A phenylalanine in a loop just past the end of a helix stands out at this site on the target, an ester cyclase from the Terrabacteria group. It was approached by a 65-residue minibinder with two helices. All structures and outcomes here were computed by structure prediction, not measured, and real binding may differ.

Target sequence: MATLDHNKQTVIDFITQAFNDKQPADAVAKYVGPQYIQHDPQSPDGSAAFIQMANGFASQFPQLSIEIKRVIAEGDLVAAHILIHMTPEDRGMAGVEIYRLQDGKIVEHWNVLQPVPETAANANTMF

Starting design: SAVPLDIIRRLINMYNFFKKQAEEAADAADDDDDEDAEESAKIARGLMGQIAKFIPMYAEQLLNQ

Co-folded model of the target and the binder:
Amino acid sequence: MATLDHNKQTVIDFITQAFNDKQPADAVAKYVGPQYIQHDPQSPDGSAAFIQMANGFASQFPQLSIEIKRVIAEGDLVAAHILIHMTPEDRGMAGVEIYRLQDGKIVEHWNVLQPVPETAANANTMF
Amino acid sequence: SAVPLDIIRRLINMYNFFKKQAEEAADAADDDDDEDAEESAKIARGLMGQIAKFIPMYAEQLLNQ
């Protein structure tokens, strides 16, 4: 239980510092281990590529924000259900970010993203 | 609305920034046989692809206007 809570908090802190605080290099130094194995087929492998991507987004979208809706953990995996706004006016993108942690550090990443639509078949939102 | 167009324009700026970085790094790698420049070019080309995936997500909003 303490390890799962610790891993959840690590992922929350990593996402917050890297994207909301616009400090991806510092976030990697604090929370990412010796590897960052990337499974997004559109992203290069490794934490250096992550830092360059996050800095690029921060430069063009200085008000980009990620809202963490809920976090679940099991074993060494953490899944964060998120809402990304590129700008405050952006309808946003829903996402699930999945991380594997080793010795309390992030070492592996998967994700899926889905745009928030203008209209929906129900009133419950994607969140 | 202008919101999706503004986002797409900024994404295109990011794409072109990494395209230029990829071209410059590739030129340096060829000229000097520089392995760090070669790796930088590979990373920049990959980031162009990641940015390009976001553009269609916002372009669809323009079709409904």

In the starting model, the binder's first helix lay against that phenylalanine, target F61, and its neighbor Q60. The second helix ran from target A49, past the D40 to P44 loop, to M93, L113 and P115 on the strands. Each mutant was made from the best design so far and compared with it.

## Mutant 1

The mutant carrying V3I, R10W and G49S was predicted to be a much worse binder. Binder R10 had hydrogen-bonded to the backbone of target Q60 and rested against Q60 and F61. Tryptophan lost that bond and lay against target F61, M86 and D90, the patch that binder I7 gave up as the pose shifted. Binder residue 3 moved from target E89 to R91, and S49 made no lasting contact. The bulky ring may have displaced the first helix, although it was not tested alone.

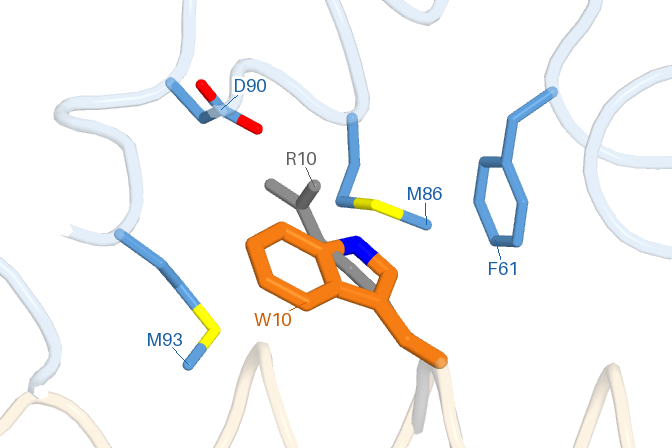
R10W beside target F61, M86, D90 and M93, with the old binder laid onto the new pose, the old side chain gray, the new one orange and target residues blue. Here and below, any dashes link polar atoms that lie close in one sampled model; only those that persist from model to model count as bonds in the text.

## Mutant 2

Owing to F54N, the modelled complex weakened. Binder F54, on the second helix, had sat among the nonpolar target residues F57, M86, M93 and L113, whereas the small, polar asparagine only grazed F57. Binder K53 also lost its salt bridge to target D40, and binder Y58 came away from M86 and M93. The ring thus appeared both to fill a hydrophobic patch and to steady its neighbors.

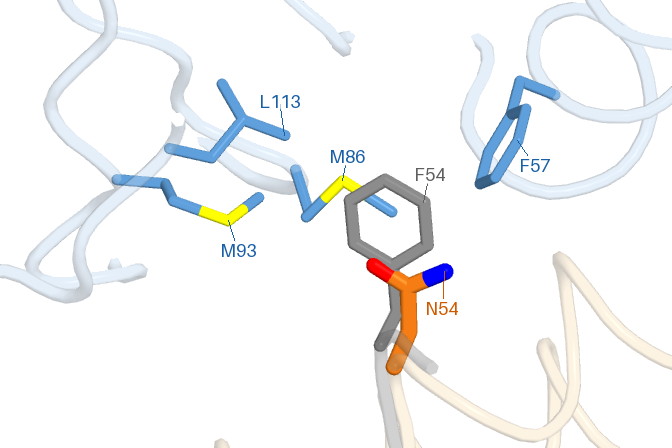
F54N with target F57, M86, M93 and L113.

## Mutant 3

The main finding for S40Q was that it left the predicted interaction about the same. The binder's serine had no stable contact, and the longer glutamine only brushed target Q52. The replacement was not kept.

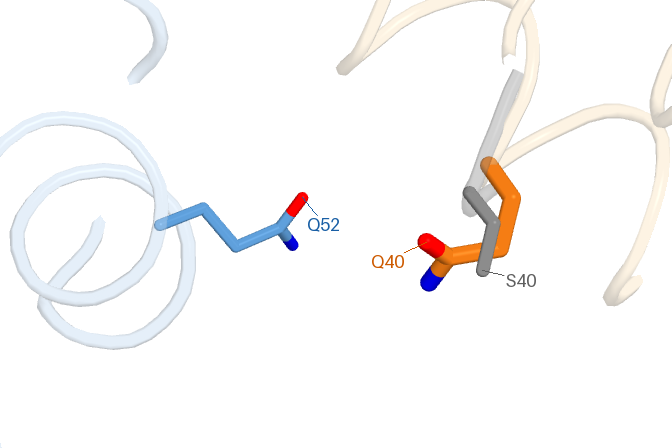
S40Q with target Q52.

## Mutant 4

N13H with F54M was probably a neutral change, according to the model. Binder H13 lay against target Q60, which the asparagine had scarcely reached. M54 held target F57 and M86 but not M93 or L113, and binder Q50 and K53 lost their backbone bond to target Q42 and salt bridge to D40, respectively. Methionine may preserve enough nonpolar bulk here, or the histidine may have offset a loss. Neither was kept.

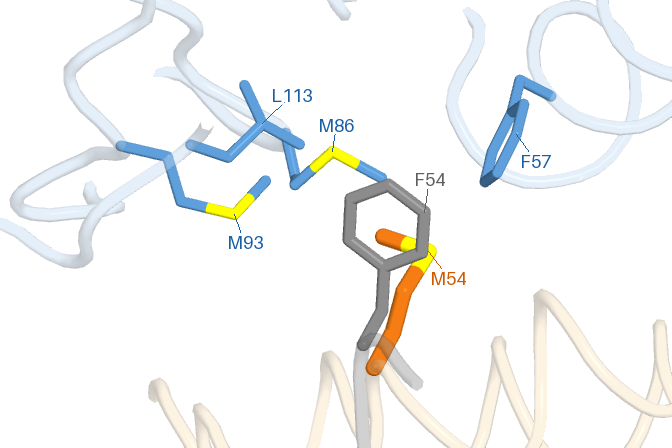
F54M with target F57, M86, M93 and L113.

## Mutant 5

With I7R, R10K and F54L, the predicted complex weakened sharply. No reliable pose emerged, so new contacts could not be assigned. Binder I7 had covered target F61, M86 and D90, and a charged arginine would plausibly suit that largely nonpolar patch poorly. However, the binder's contacts with target Q60 and F57 were altered at the same time, leaving the cause open.

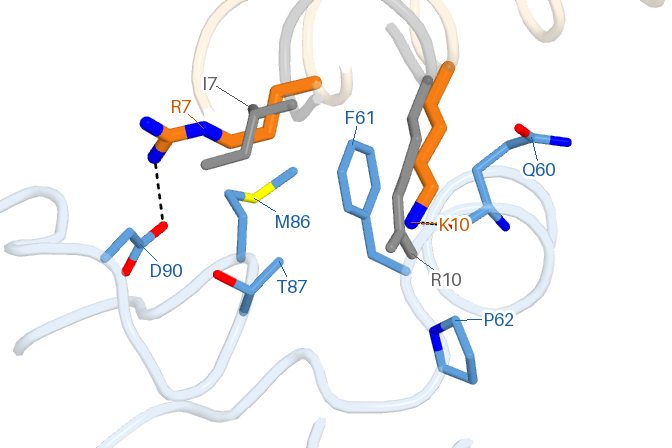
I7R and R10K with target Q60, F61, P62, M86, T87 and D90.

## Mutant 6

The pair E35P and N64A left the computed interaction essentially unchanged and was not retained. Binder position 35 made no persistent contact with either side chain, and position 64 only skimmed target E118 before and after.

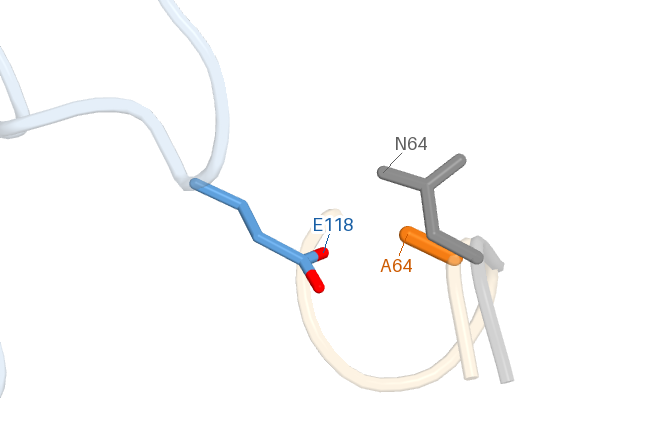
N64A with target E118.

## Mutant 7

L11Y gave what was predicted to be a far poorer binder. Binder L11, on the first helix, had rested on target F61, and tyrosine reached F57 as well. However, binder I7, F54 and Y58 all lost contact with target M86. The larger ring probably crowded the space where both helices met the target, costing more than it added.

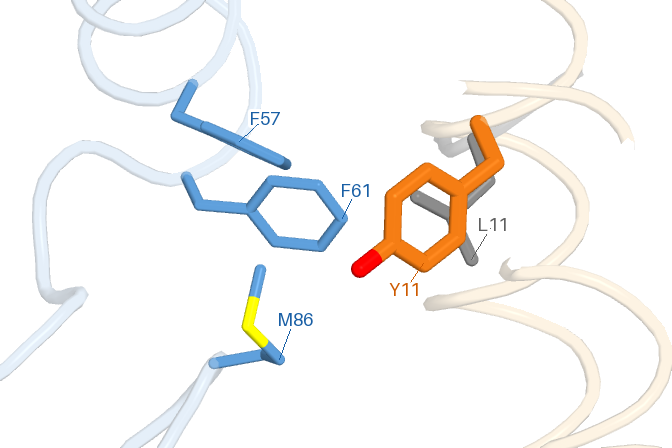
L11Y with target F57, F61 and M86.

## Mutant 8

Owing to F17N, G49T and Q61M together, the modelled complex strengthened, and this mutant became the best design so far. Near the end of the binder's second helix, M61 exchanged the glutamine's hydrogen bond to target R91 for nonpolar contact with P115. Binder T49 settled against target Q42, which glycine had hardly touched, while N17 only grazed Q60. Binder I51 gained target F57, and binder F54 lost M93. Closer packing along the second helix may explain the gain, but no single replacement could be credited.

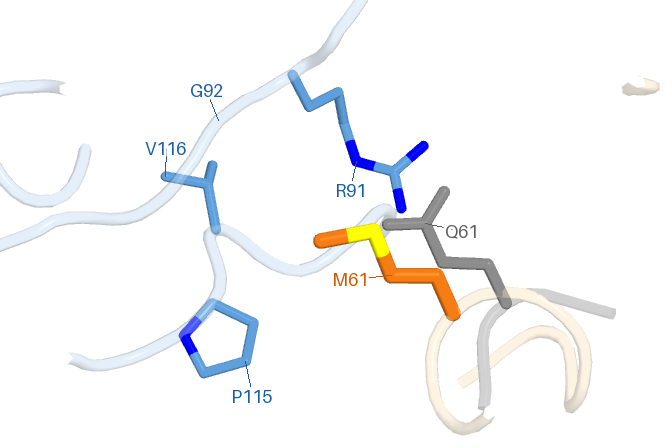
Q61M with target R91, G92, P115 and V116.

## Mutant 9

The net effect of R10L, Q50Y and K53I was to weaken the predicted interaction. Binder L10 kept target F61 but lost Q60, and I53 kept target Q42 but could not form a salt bridge to D40. Binder Y50 reached target F57 while giving up the backbone bond to Q42 and the hydrogen bond to S43. The added nonpolar surface apparently did not make up for the lost polar bonds.

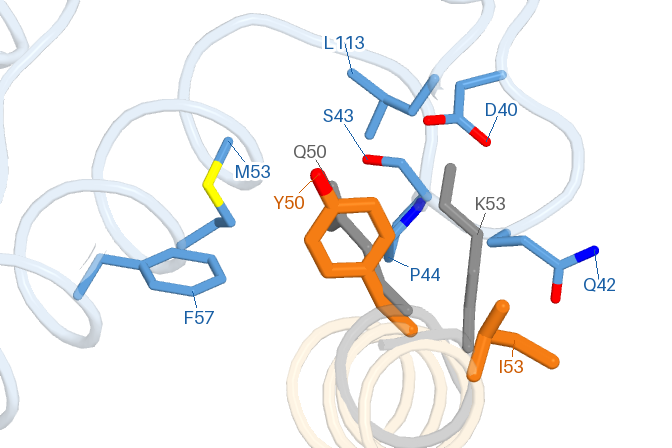
Q50Y and K53I with target D40, Q42, S43, P44, M53, F57 and L113.

## Mutant 10

S40Q with Q50F was predicted to give a better binder, and both were carried forward. Binder F50 lost the hydrogen bond to target S43 but kept the backbone bond to Q42, and its ring added D40 and F57 to the existing packing on Q42, S43 and M53. Binder F54 regained target M93, and N13 met Q60. Because Q40 made no stable contact here and had been neutral in mutant 3, the phenylalanine was the likelier source of the gain.

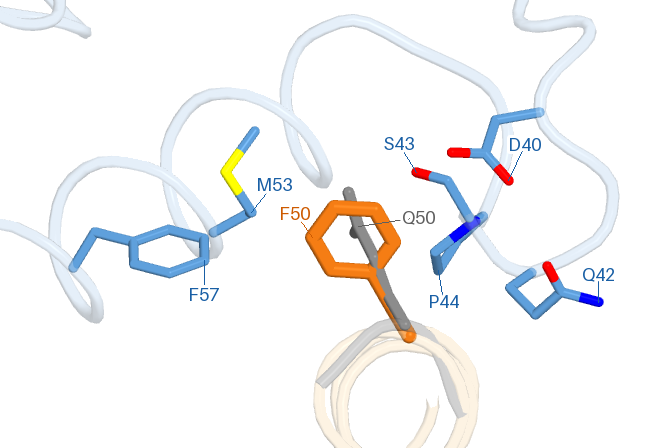
Q50F with target D40, Q42, S43, P44, M53 and F57.

## Mutant 11

With A2R, A44S and L63A, the computed complex strengthened, giving a new best design so far. None of the new binder side chains made lasting contact with the target, and only A44 had previously come close, near target Q52. Binder N13 and Q21 lost their contacts with target Q60 and Q52, respectively. The contacts did not explain the improvement.

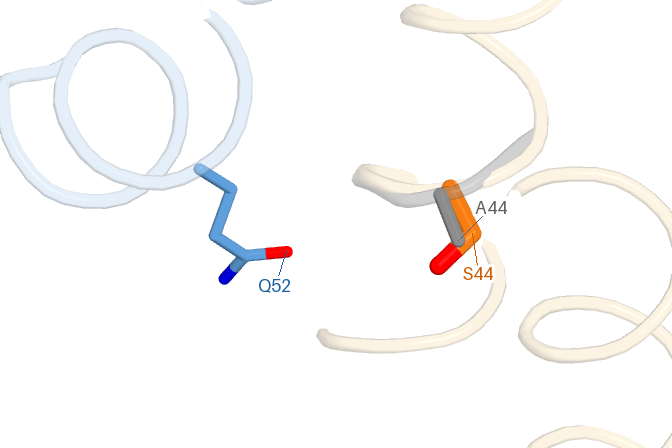
A44S with target Q52.

## Mutant 12

The chief effect of Q40S and Y58M was to weaken the predicted interaction greatly. Binder Y58 had lain against target M86, D90 and M93 and hydrogen-bonded to D90, whereas methionine only brushed M93. Binder Q40 had by then formed a hydrogen bond to target Q52, which serine lost. The backbone bond to target Q42 and the salt bridge to D40 also disappeared. Since serine and glutamine had performed alike in mutant 3, losing the tyrosine's ring and hydroxyl probably mattered more.

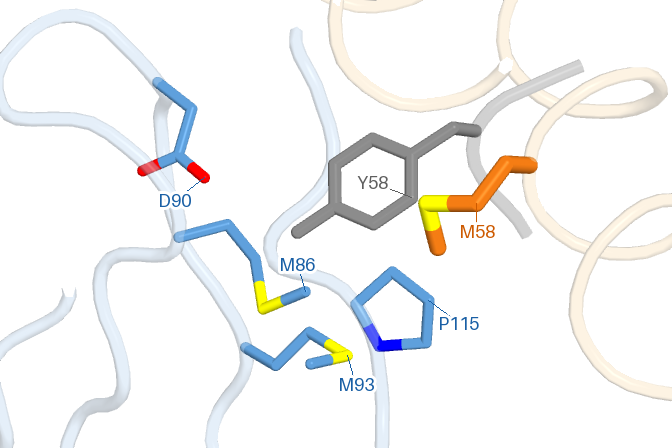
Y58M with target M86, D90, M93 and P115.

## Mutant 13

The mutant with G46D, L47F and F50Y was expected to bind much more weakly. Binder D46 pressed against target P44, and F47 added A49 to the leucine's contacts with P44, Q52 and M53. Binder Y50 lost target D40 and, as in mutant 9, the backbone bond to Q42. Binder Q40 and I43 also came away from target Q52 and A49. Larger side chains may have crowded this stretch of the second helix, though their separate effects were unresolved.

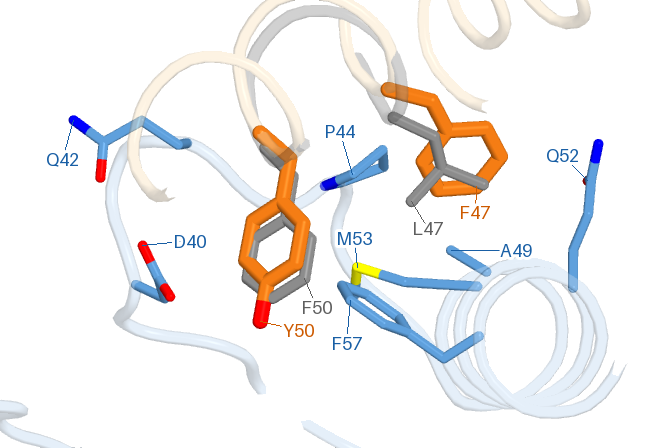
F50Y and L47F with target D40, Q42, P44, A49, Q52, M53 and F57.

## Mutant 14

Owing to R10Y, L47F and M61W, the modelled complex weakened severely, and the binder could not be placed with confidence. Aromatic rings replaced the binder side chains that had met target Q60 and F61, the P44 to M53 patch, and P115. Excess bulk was a plausible cause, but it could not be traced to one position.

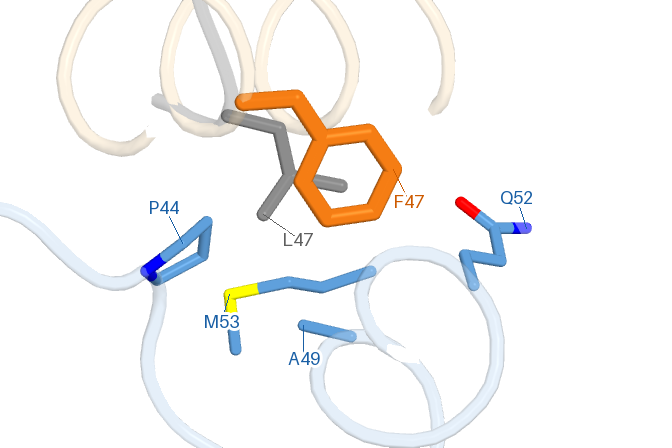
L47F with target P44, A49, Q52 and M53.

## Mutant 15

Taken together, I43L, F50N and Q65H weakened the predicted interaction. Binder N50 kept the backbone bond to target Q42 and hydrogen-bonded to S43, but lacked the ring's packing, including that on M53 and F57. Binder L43 extended its contact from target A49 to A48 and Q52, while H65 lost a marginal contact with E118. The missing ring was the most likely cause.

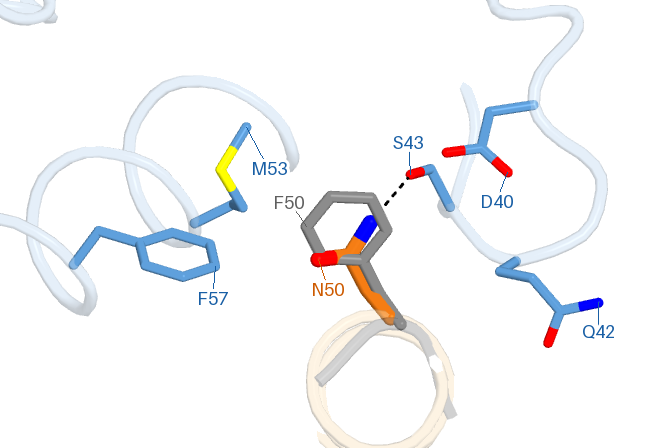
F50N with target D40, Q42, S43, M53 and F57.

## Mutant 16

P56R was predicted to give a better binder and was kept. The binder's proline had made no stable contact, and arginine only grazed target Q42. Binder M57 gained target L113, while F54 lost M93. Proline lacks the backbone NH needed for helical hydrogen bonding, so its removal may have let the second helix sit better against the target's strands.

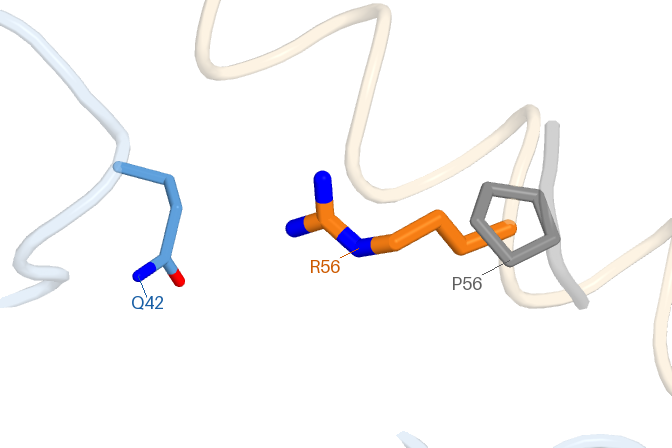
P56R with target Q42.

## Final design and site preferences

Mutant 16 was the best design overall, with a confidently modelled interface and far better predicted binding than the start. It carried A2R, F17N, S40Q, A44S, G49T, Q50F, P56R, Q61M and L63A.

Final design: SRVPLDIIRRLINMYNNFKKQAEEAADAADDDDDEDAEEQAKISRGLMTFIAKFIRMYAEMLANQ

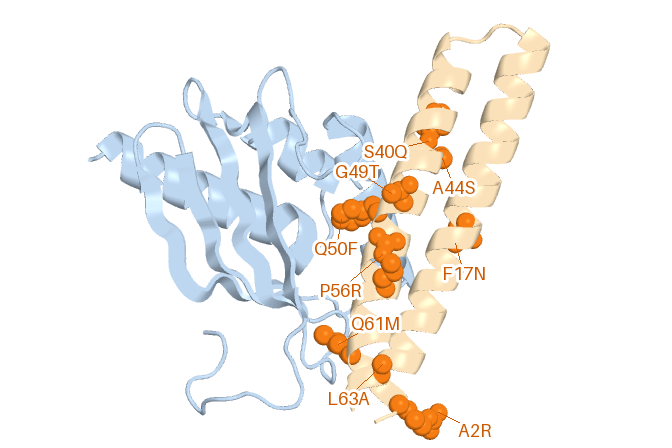
The whole final complex, with the target pale blue, the binder pale orange and the side chains that differ from the start as orange spheres.

The predictions favored a hydrophobic center over target M53, F57, F61, M86 and M93, edged by polar bonds. On the binder's first helix, this meant aliphatic I7, L11 and M14 around target F61, with R10 bonding to the backbone of Q60. On the second, it meant leucine at 47, phenylalanine at 50, a large nonpolar residue at 54, and tyrosine at 58 to cover target M86 and M93 while bonding to D90. Binder K53 paired with target D40, and methionines at 57 and 61 lay on P115.

The predictions disfavored tyrosine at binder position 11, asparagine at 54 and proline at 56, each shown by a single replacement. Evidence from combined replacements, and therefore less certain, argued against replacing R10 or Y58, placing a charge at 7, enlarging L47, or using tyrosine or asparagine at 50.